Side-chain swaps in an antibody Fv directed at an ArsR family regulator

The target was an ArsR family transcriptional regulator from Pseudomonadota: MAVLTENIDLAALHKSASEACSVLKVLANTDRLLLLCQMSQNEYSVRGLEELTGIKQPTLSQQLTVLRNMEMVSTRREGKQIFYRIVSMEALAIMKVLYELYCKDGKGSKGYENDN

The starting binder was an antibody Fv: VH: QVQLVQSGAEVKKPGSSVKVSCKASGGEFGNIDIGWVRQAPGQGLEWVGSVEPDEGKTNYARKFQGRVTITADKSSNIAYMELTSLRFEDTAVYYCARQLIWERPRRRGLLSVDLDVWGQGTTVTVSS VL: QSALTQPPSASGSPGQSVTISCTGTYNDIGRYKVYSWYQQHAGKVPKLMIFENFLLASGVPDRFSGSKSGNTASLTVSGLQAEDEADYYCSSYDNSLKTLVFGGGTKLTVL

Backbone model:
């Protein structure tokens, strides 16, 4: 049985929940989820992300801008290319769990069937 | 895969100069920042400086200001580090390495620098 | 001039966990530091292990981990193995001086 304590700082809890919610809102988009899934494994150029995810311009640039503005990714320049990698510890941790649940063996799903 | 191959060992007299080369292969050199790190016998790693080959921008550790010149030749994919007025204390292994510079645009000026590919090292011995 | 301070040595027995610290000094300008860690076996070139405070470089086993609290970075090696015996260097870019800085190094001995 869970026990609630009266000493819980509700203002700190609300702040933490708000911060967590802001991360989850970024992750709750199929394109951004696919991009972060790839970037949890390696750094990639814009062209590399397009090839791996199938997300085309201008959507690709728009979603990368969202990720960058939310400080989920960092960038480096290499000539005319820009490379992206995930740098949010929170997003990386969540992506690891999602990878284990949905992507570990390449199936993209989970579940046990107990029918027969 | 980027690979860095350095020039061979050098034995120099005090007061002279040494010029170490670092050739990049497996990538476009004009896109790669090269950093230089030295390690005296039994000592730790010490960053010397770097060059950004596209625009030739350099940064040197304060200790080496005025004695070091780091350059890059885009046509040959070779970076160079020249250290002048050599002293016995300059005896060390000199490494070149690829510098990866990462930034978060919203945090203006917050950079991280990683040295992910290293040359084999060049031993420079200063002795009379 | 701002040195990154590491203990000169650390030791542990096989299977134990060892943590190596790296403490930087903030100047009056105020800035955030991002740390990397390098491993160097005797007679070998250094190898990048950790970047962005906690991200593992390619091929680095997950028994290595990094963290940061304030101006102190930590490298933890769990499940210590004989092959982990090496020198470990922290590094951070000093945005004020525009230079890369290494710690003095920590010799890790596996007993």

The site centred on the target's strand residues S74 to R76 and F83 to R85, bordered by loop residues E43, E71 and V87 and helix residues R68, M89 and L92. From CDR-H3, heavy-chain W102 lay across the strands, heavy-chain R107 formed a salt bridge with target E71, and heavy-chain D114 formed one with target R85. From CDR-L2, light-chain E52 also paired with R85, while light-chain F54 rested on target M89 and L92.

All structures and binding effects were predicted by computation, and none was measured. Binder residues are labelled heavy-chain or light-chain and numbered sequentially along each chain, with no antibody numbering scheme; all other residues are the target's.

The first design combined heavy-chain F29H with light-chain L55F, which improved predicted binding. The light-chain leucine had only grazed I86 and L92, whereas the phenylalanine lay against V87, S88, M89 and L92. Heavy-chain position 29 had no lasting target contact in either form. The larger ring plausibly covered this mostly nonpolar patch better, although neither swap was tested alone. Both were carried forward.

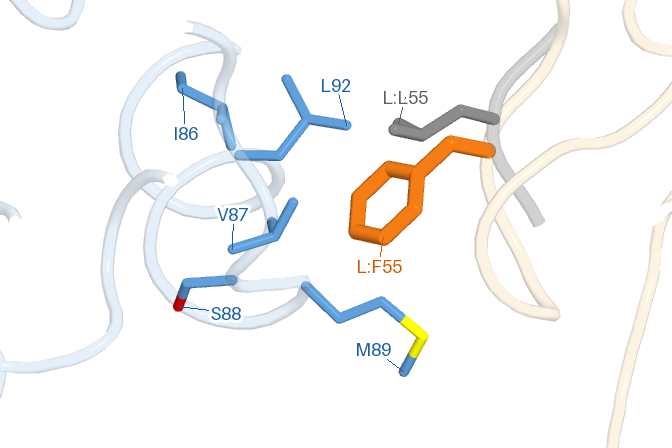
Light-chain L55F near target I86, V87, S88, M89 and L92, with the old side chain gray, the new one orange and target residues blue. These views use one predicted model apiece and draw its polar contacts as dashes; the text goes by what most predictions agree on, which may be fewer bonds.

The next change was heavy-chain E103Y with light-chain F51L, and the modelled hold on the target was looser. Heavy-chain position 103 kept its backbone hydrogen bond to T75, and light-chain position 51, in the framework, still touched R85. Elsewhere, heavy-chain N31 lost contact with E78 and G79. Contacts at the swapped positions did not explain the decline, and the pair was dropped.

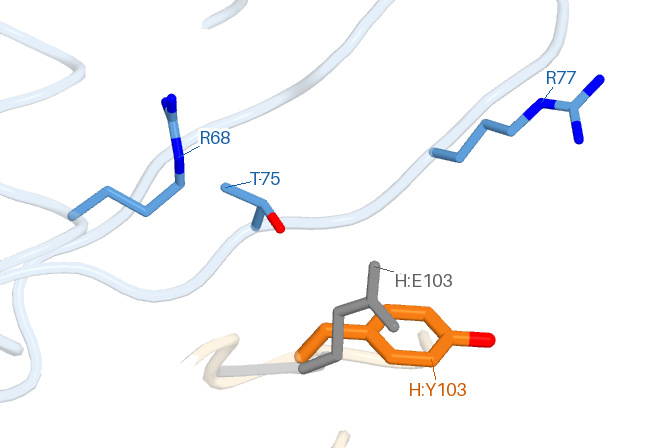
Heavy-chain E103Y with target R68, T75 and R77.

In silico, the affinity of the heavy-chain W102D design fell far below that of the best design so far. The tryptophan had spanned E43, S74, T75, R76, F83, Y84 and R85. With aspartate, no reliable complex could be modelled. A short, charged side chain presumably could not replace the broad indole surface across these strands, even with arginines nearby. Tryptophan was retained.

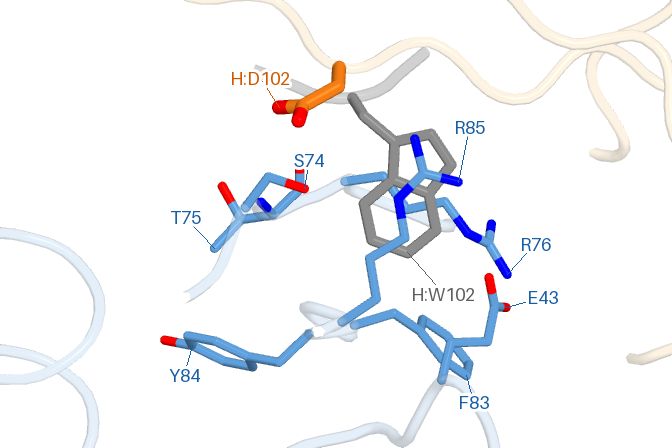
Heavy-chain W102D laid onto the earlier design's pose, with target E43, S74 to R76 and F83 to R85.

Edited by heavy-chain L100F and light-chain F54L, the binder was predicted to bind much less strongly. Heavy-chain L100 had rested against R76 and light-chain F54 against M89, but the new design could not be placed on the target with confidence. Crowding at the first position or lost coverage at the second could have been responsible. Neither swap was kept.

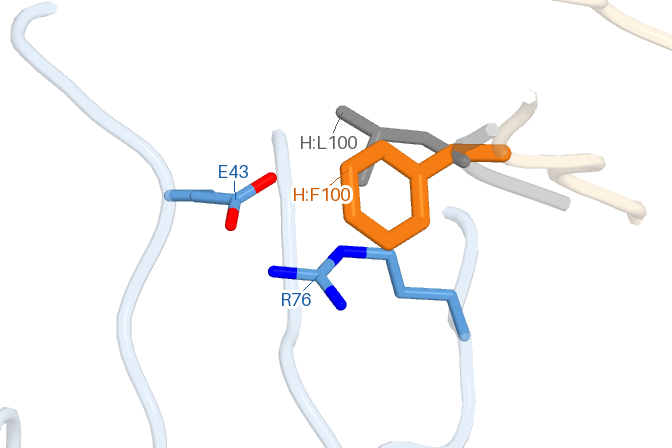
Heavy-chain L100F with target E43 and R76.

When heavy-chain R107H and D114N were introduced, the computed complex was weaker. Heavy-chain position 107 lost what had become a marginal contact with E71. The aspartate's salt bridge to R85 gave way to a faint contact from the neutral asparagine, and heavy-chain R104 lost a hydrogen bond to the V87 backbone. Removing the charge beside R85 was a likely but unisolated cause, and the design was set aside.

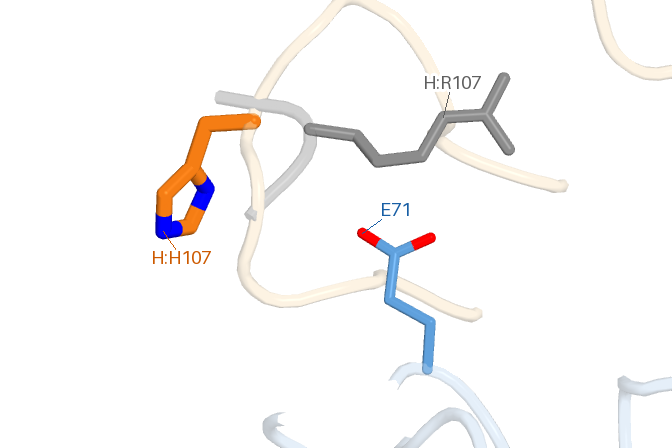
Heavy-chain R107H with target E71.

Carrying heavy-chain L100R and I101T, the binder was expected to bind about as before. The arginine kept leucine's contact with R76 and added a salt bridge to E43, but it also brought positive charge close to R76 and R85. Attraction and repulsion may have cancelled. The threonine, like isoleucine, only brushed T75 and R76. The best design so far was unchanged.

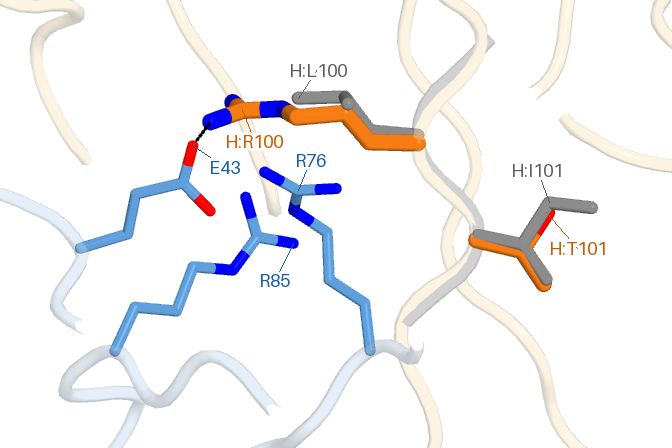
Heavy-chain L100R and I101T with target E43, R76 and R85.

Heavy-chain I101Q, considered alone, left predicted binding about the same. Both isoleucine and glutamine stayed at the fringe of T75 and R76, which suggested that this side chain was too lightly engaged for added polarity to matter much. The swap was not adopted.

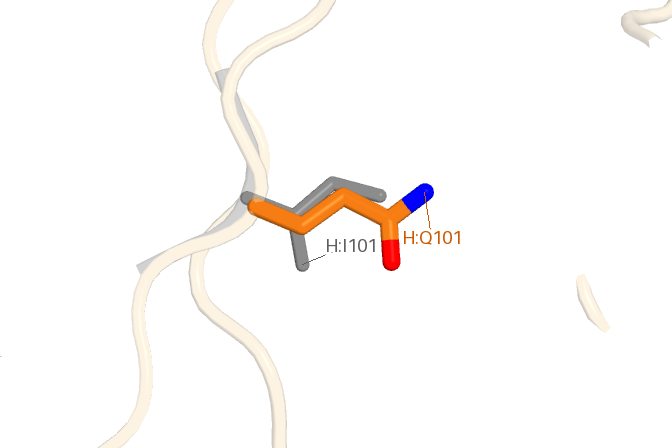
Heavy-chain I101Q, with no target residue close enough to be drawn.

With the change heavy-chain P105S, the modelled hold on the target became tighter. Proline had leaned on R68, whereas serine sat against E71 and hydrogen-bonded to it. Heavy-chain R108 also gained a salt bridge to E71, although heavy-chain R106 lost a backbone hydrogen bond to that residue. A hydroxyl suits a carboxylate partner, and removing the proline ring may also have let the loop settle around E71. The serine was carried forward.

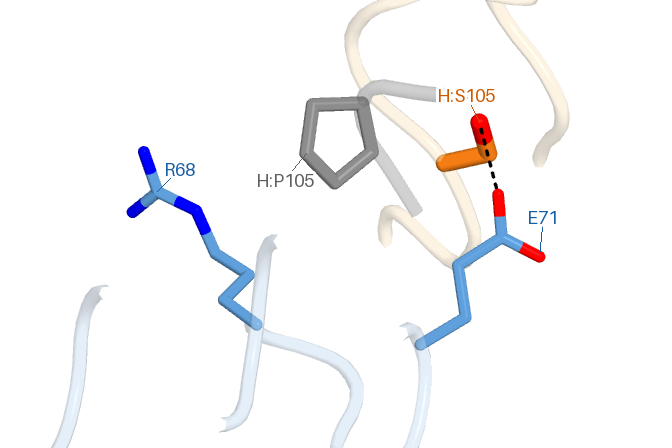
Heavy-chain P105S with target R68 and E71.

The computed affinity of the heavy-chain L100N design declined relative to the best design so far. Asparagine lay against R76 as leucine had, so the contacts alone gave no explanation. A short polar amide may have been a poorer match for the hydrocarbon part of the target arginine. Leucine stayed.

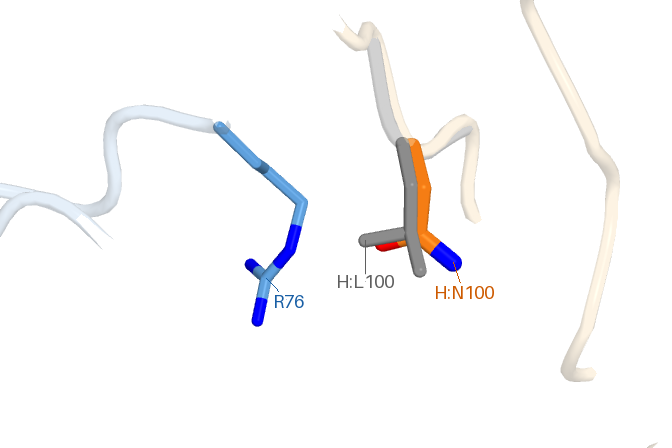
Heavy-chain L100N with target R76.

After the swaps heavy-chain I101F and light-chain F51A, the binder was predicted to bind more strongly. The new phenylalanine still only skimmed T75 and R76, and the alanine gave up most of the old ring's contact with R85. The gains lay elsewhere: heavy-chain R107 formed a salt bridge with E71, light-chain E52 hydrogen-bonded to S74, and light-chain F54 reached V87. Meanwhile, light-chain F55 left V87, M89 and L92. The interface appeared to have reseated, though neither swap could be credited alone. Both were carried forward.

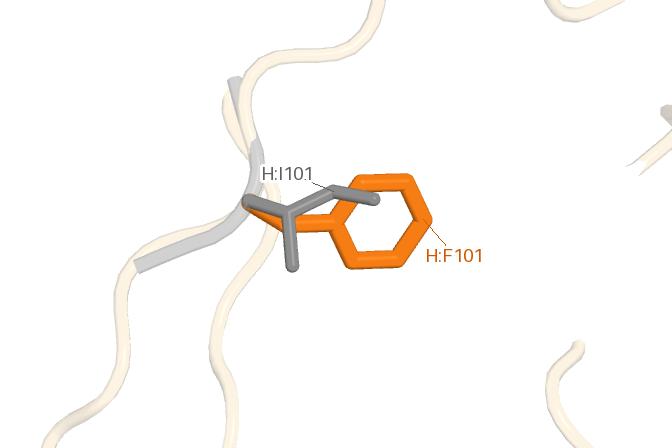
Heavy-chain I101F, with no target residue near enough to be shown.

When heavy-chain S105G and light-chain E52V were introduced, the modelled complex was far weaker. Valine still touched R85 and V87 but could supply neither the salt bridge to R85 nor the hydrogen bond to S74. Glycine held E71 only through a backbone hydrogen bond, and heavy-chain R107 lost its salt bridge there. Polar losses at both E71 and R85 probably contributed, and the pair was discarded.

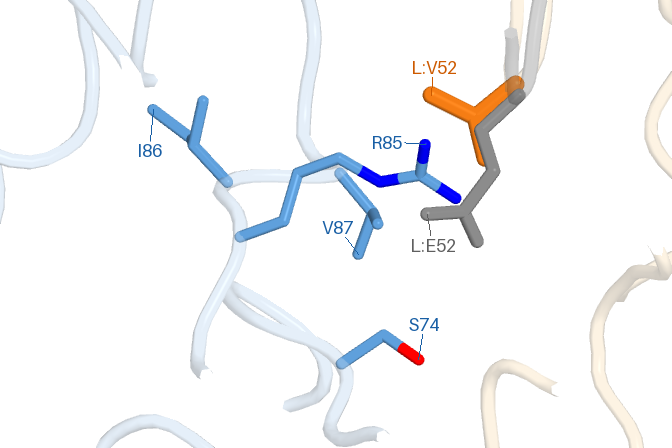
Light-chain E52V with target S74, R85, I86 and V87.

Bearing heavy-chain L100F and D114N, the binder was expected to bind far less readily. The original residues had supplied contact with R76 and a salt bridge to R85, and the new design had no dependable bound arrangement. Each swap had already appeared in another unfavorable pair, which cast suspicion on both without separating their effects. Neither was retained.

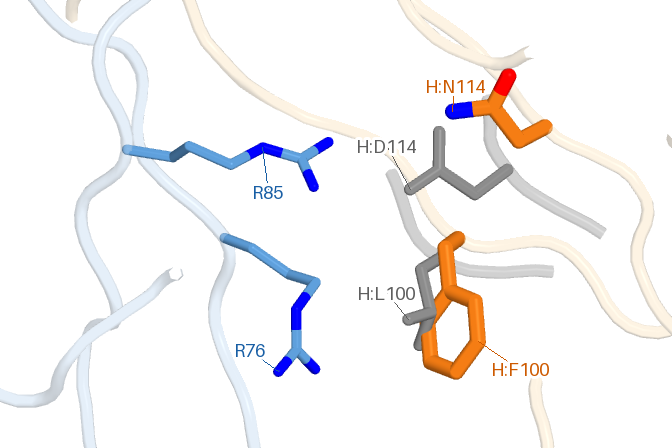
Heavy-chain L100F and D114N with target R76 and R85.

Another design paired light-chain A51P and E52T, which worsened predicted binding. Proline, like alanine, hardly reached R85. Threonine stayed against R85 but lacked the glutamate's salt bridge, its hydrogen bond to S74 and its contact with V87. Heavy-chain S105 and R107 also lost their polar bonds to E71. The result again suggested a preference for an acid at light-chain position 52, though proline may have strained the neighboring backbone. The swaps were dropped.

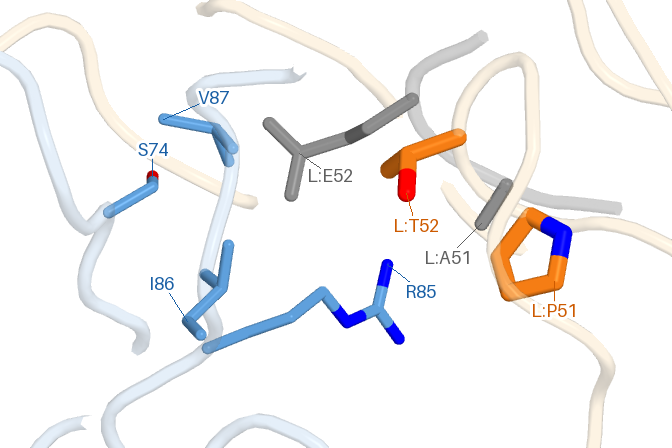
Light-chain A51P and E52T with target S74, R85, I86 and V87.

The change to heavy-chain L100M and light-chain A51Y left the computed hold on the target much looser. Methionine preserved the contact with R76, and tyrosine pressed against R85 where alanine had scarcely reached. The hydrogen bond from light-chain E52 to S74 and the salt bridge from heavy-chain R107 to E71 both disappeared. These bonds had appeared in the design that introduced the alanine, so restoring a ring may have reversed that reseating, although a cost from methionine could not be excluded. The best design so far stood.

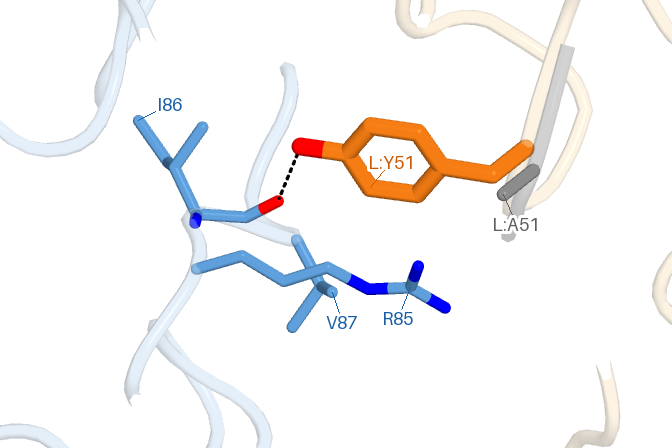
Light-chain A51Y with target R85, I86 and V87.

In silico, the affinity of the design with heavy-chain D114E and light-chain F55I improved over the best design so far. Glutamate maintained the salt bridge to R85. The phenylalanine had by then been lying against N42 and R85, and isoleucine kept only the R85 contact. No new contact accounted for the gain, though the longer acid may have met R85 with better geometry. Both swaps were carried forward.

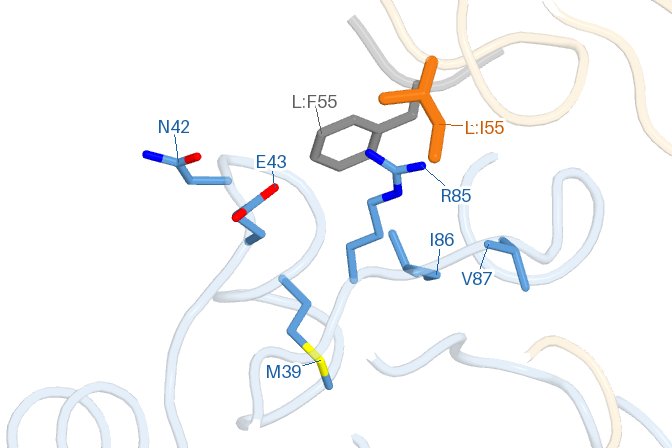
Light-chain F55I with target M39, N42, E43 and R85 to V87.

Edited by heavy-chain E114W and light-chain E52M, the binder was predicted to bind much less strongly. Both glutamates had formed salt bridges with R85, and the light-chain one had also engaged S74 and V87. No trustworthy binding mode emerged for the new design. Replacing both acidic partners of R85 with uncharged side chains, one of them very bulky, was the probable cause. The glutamates were retained.

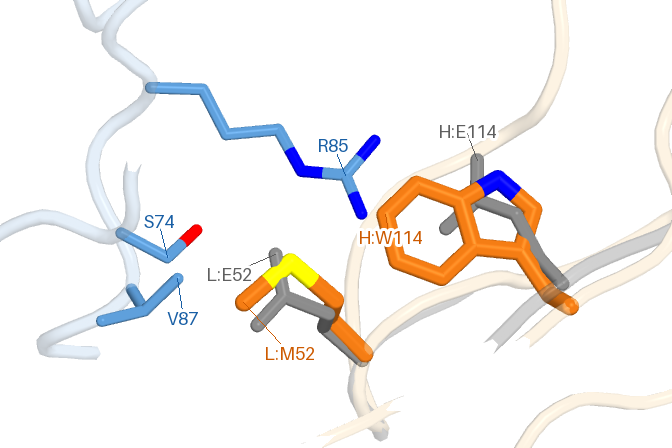
Light-chain E52M and heavy-chain E114W laid onto the earlier design's pose, with target S74, R85 and V87.

When heavy-chain R104Y and S105G were introduced, the predicted complex was weaker. Arginine had rested on V87, whereas tyrosine only grazed S74, and glycine lost the serine's hydrogen bond to E71. Heavy-chain R106 gained contact with E71, but heavy-chain R107 and R108 both lost their salt bridges to it. The loop seemed to engage that carboxylate less well, and neither swap was kept.

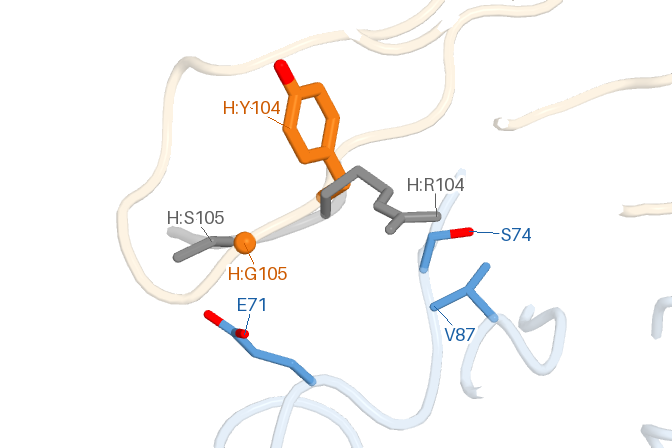
Heavy-chain R104Y and S105G with target E71, S74 and V87.

The best design overall carried heavy-chain F29H, I101F, P105S and D114E with light-chain F51A and L55I. Its predicted binding was far better than that of the starting Fv, and its interface was modelled with confidence.

Its sequence was: VH: QVQLVQSGAEVKKPGSSVKVSCKASGGEHGNIDIGWVRQAPGQGLEWVGSVEPDEGKTNYARKFQGRVTITADKSSNIAYMELTSLRFEDTAVYYCARQLFWERSRRRGLLSVELDVWGQGTTVTVSS VL: QSALTQPPSASGSPGQSVTISCTGTYNDIGRYKVYSWYQQHAGKVPKLMIAENFILASGVPDRFSGSKSGNTASLTVSGLQAEDEADYYCSSYDNSLKTLVFGGGTKLTVL

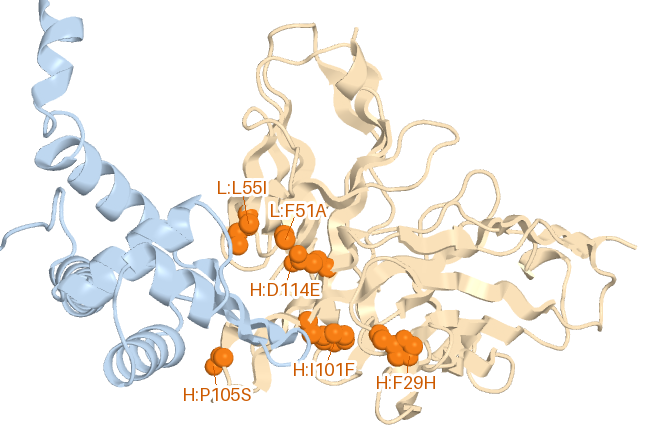
The whole final complex, with the target pale blue, the binder pale orange and side chains that differ from the start as orange spheres.

Taken together, the predictions favored a binder that covered the target's strands and matched the charges beside them. On the strands, this meant tryptophan at heavy-chain position 102, leucine at heavy-chain position 100 against R76, and a backbone hydrogen bond from heavy-chain position 103 to T75. Target R85 was best served by glutamates at heavy-chain position 114 and light-chain position 52. Target E71 was best served by the hydroxyl of heavy-chain S105 together with the positive charges of heavy-chain R107 and R108. The aromatic light-chain F54 covered V87, M89 and L92, with heavy-chain R104 also resting on V87. A small residue at light-chain position 51 and a nonpolar one at light-chain position 55 accompanied the gains, while heavy-chain position 101 tolerated varied side chains.

The predictions argued most directly against a small acid at heavy-chain position 102 and a short amide at heavy-chain position 100. With less certainty, because the swaps came in pairs, they also disfavored neutralizing either acid beside R85, phenylalanine at heavy-chain position 100, glycine at heavy-chain position 105, and a return to a bulky ring at light-chain position 51.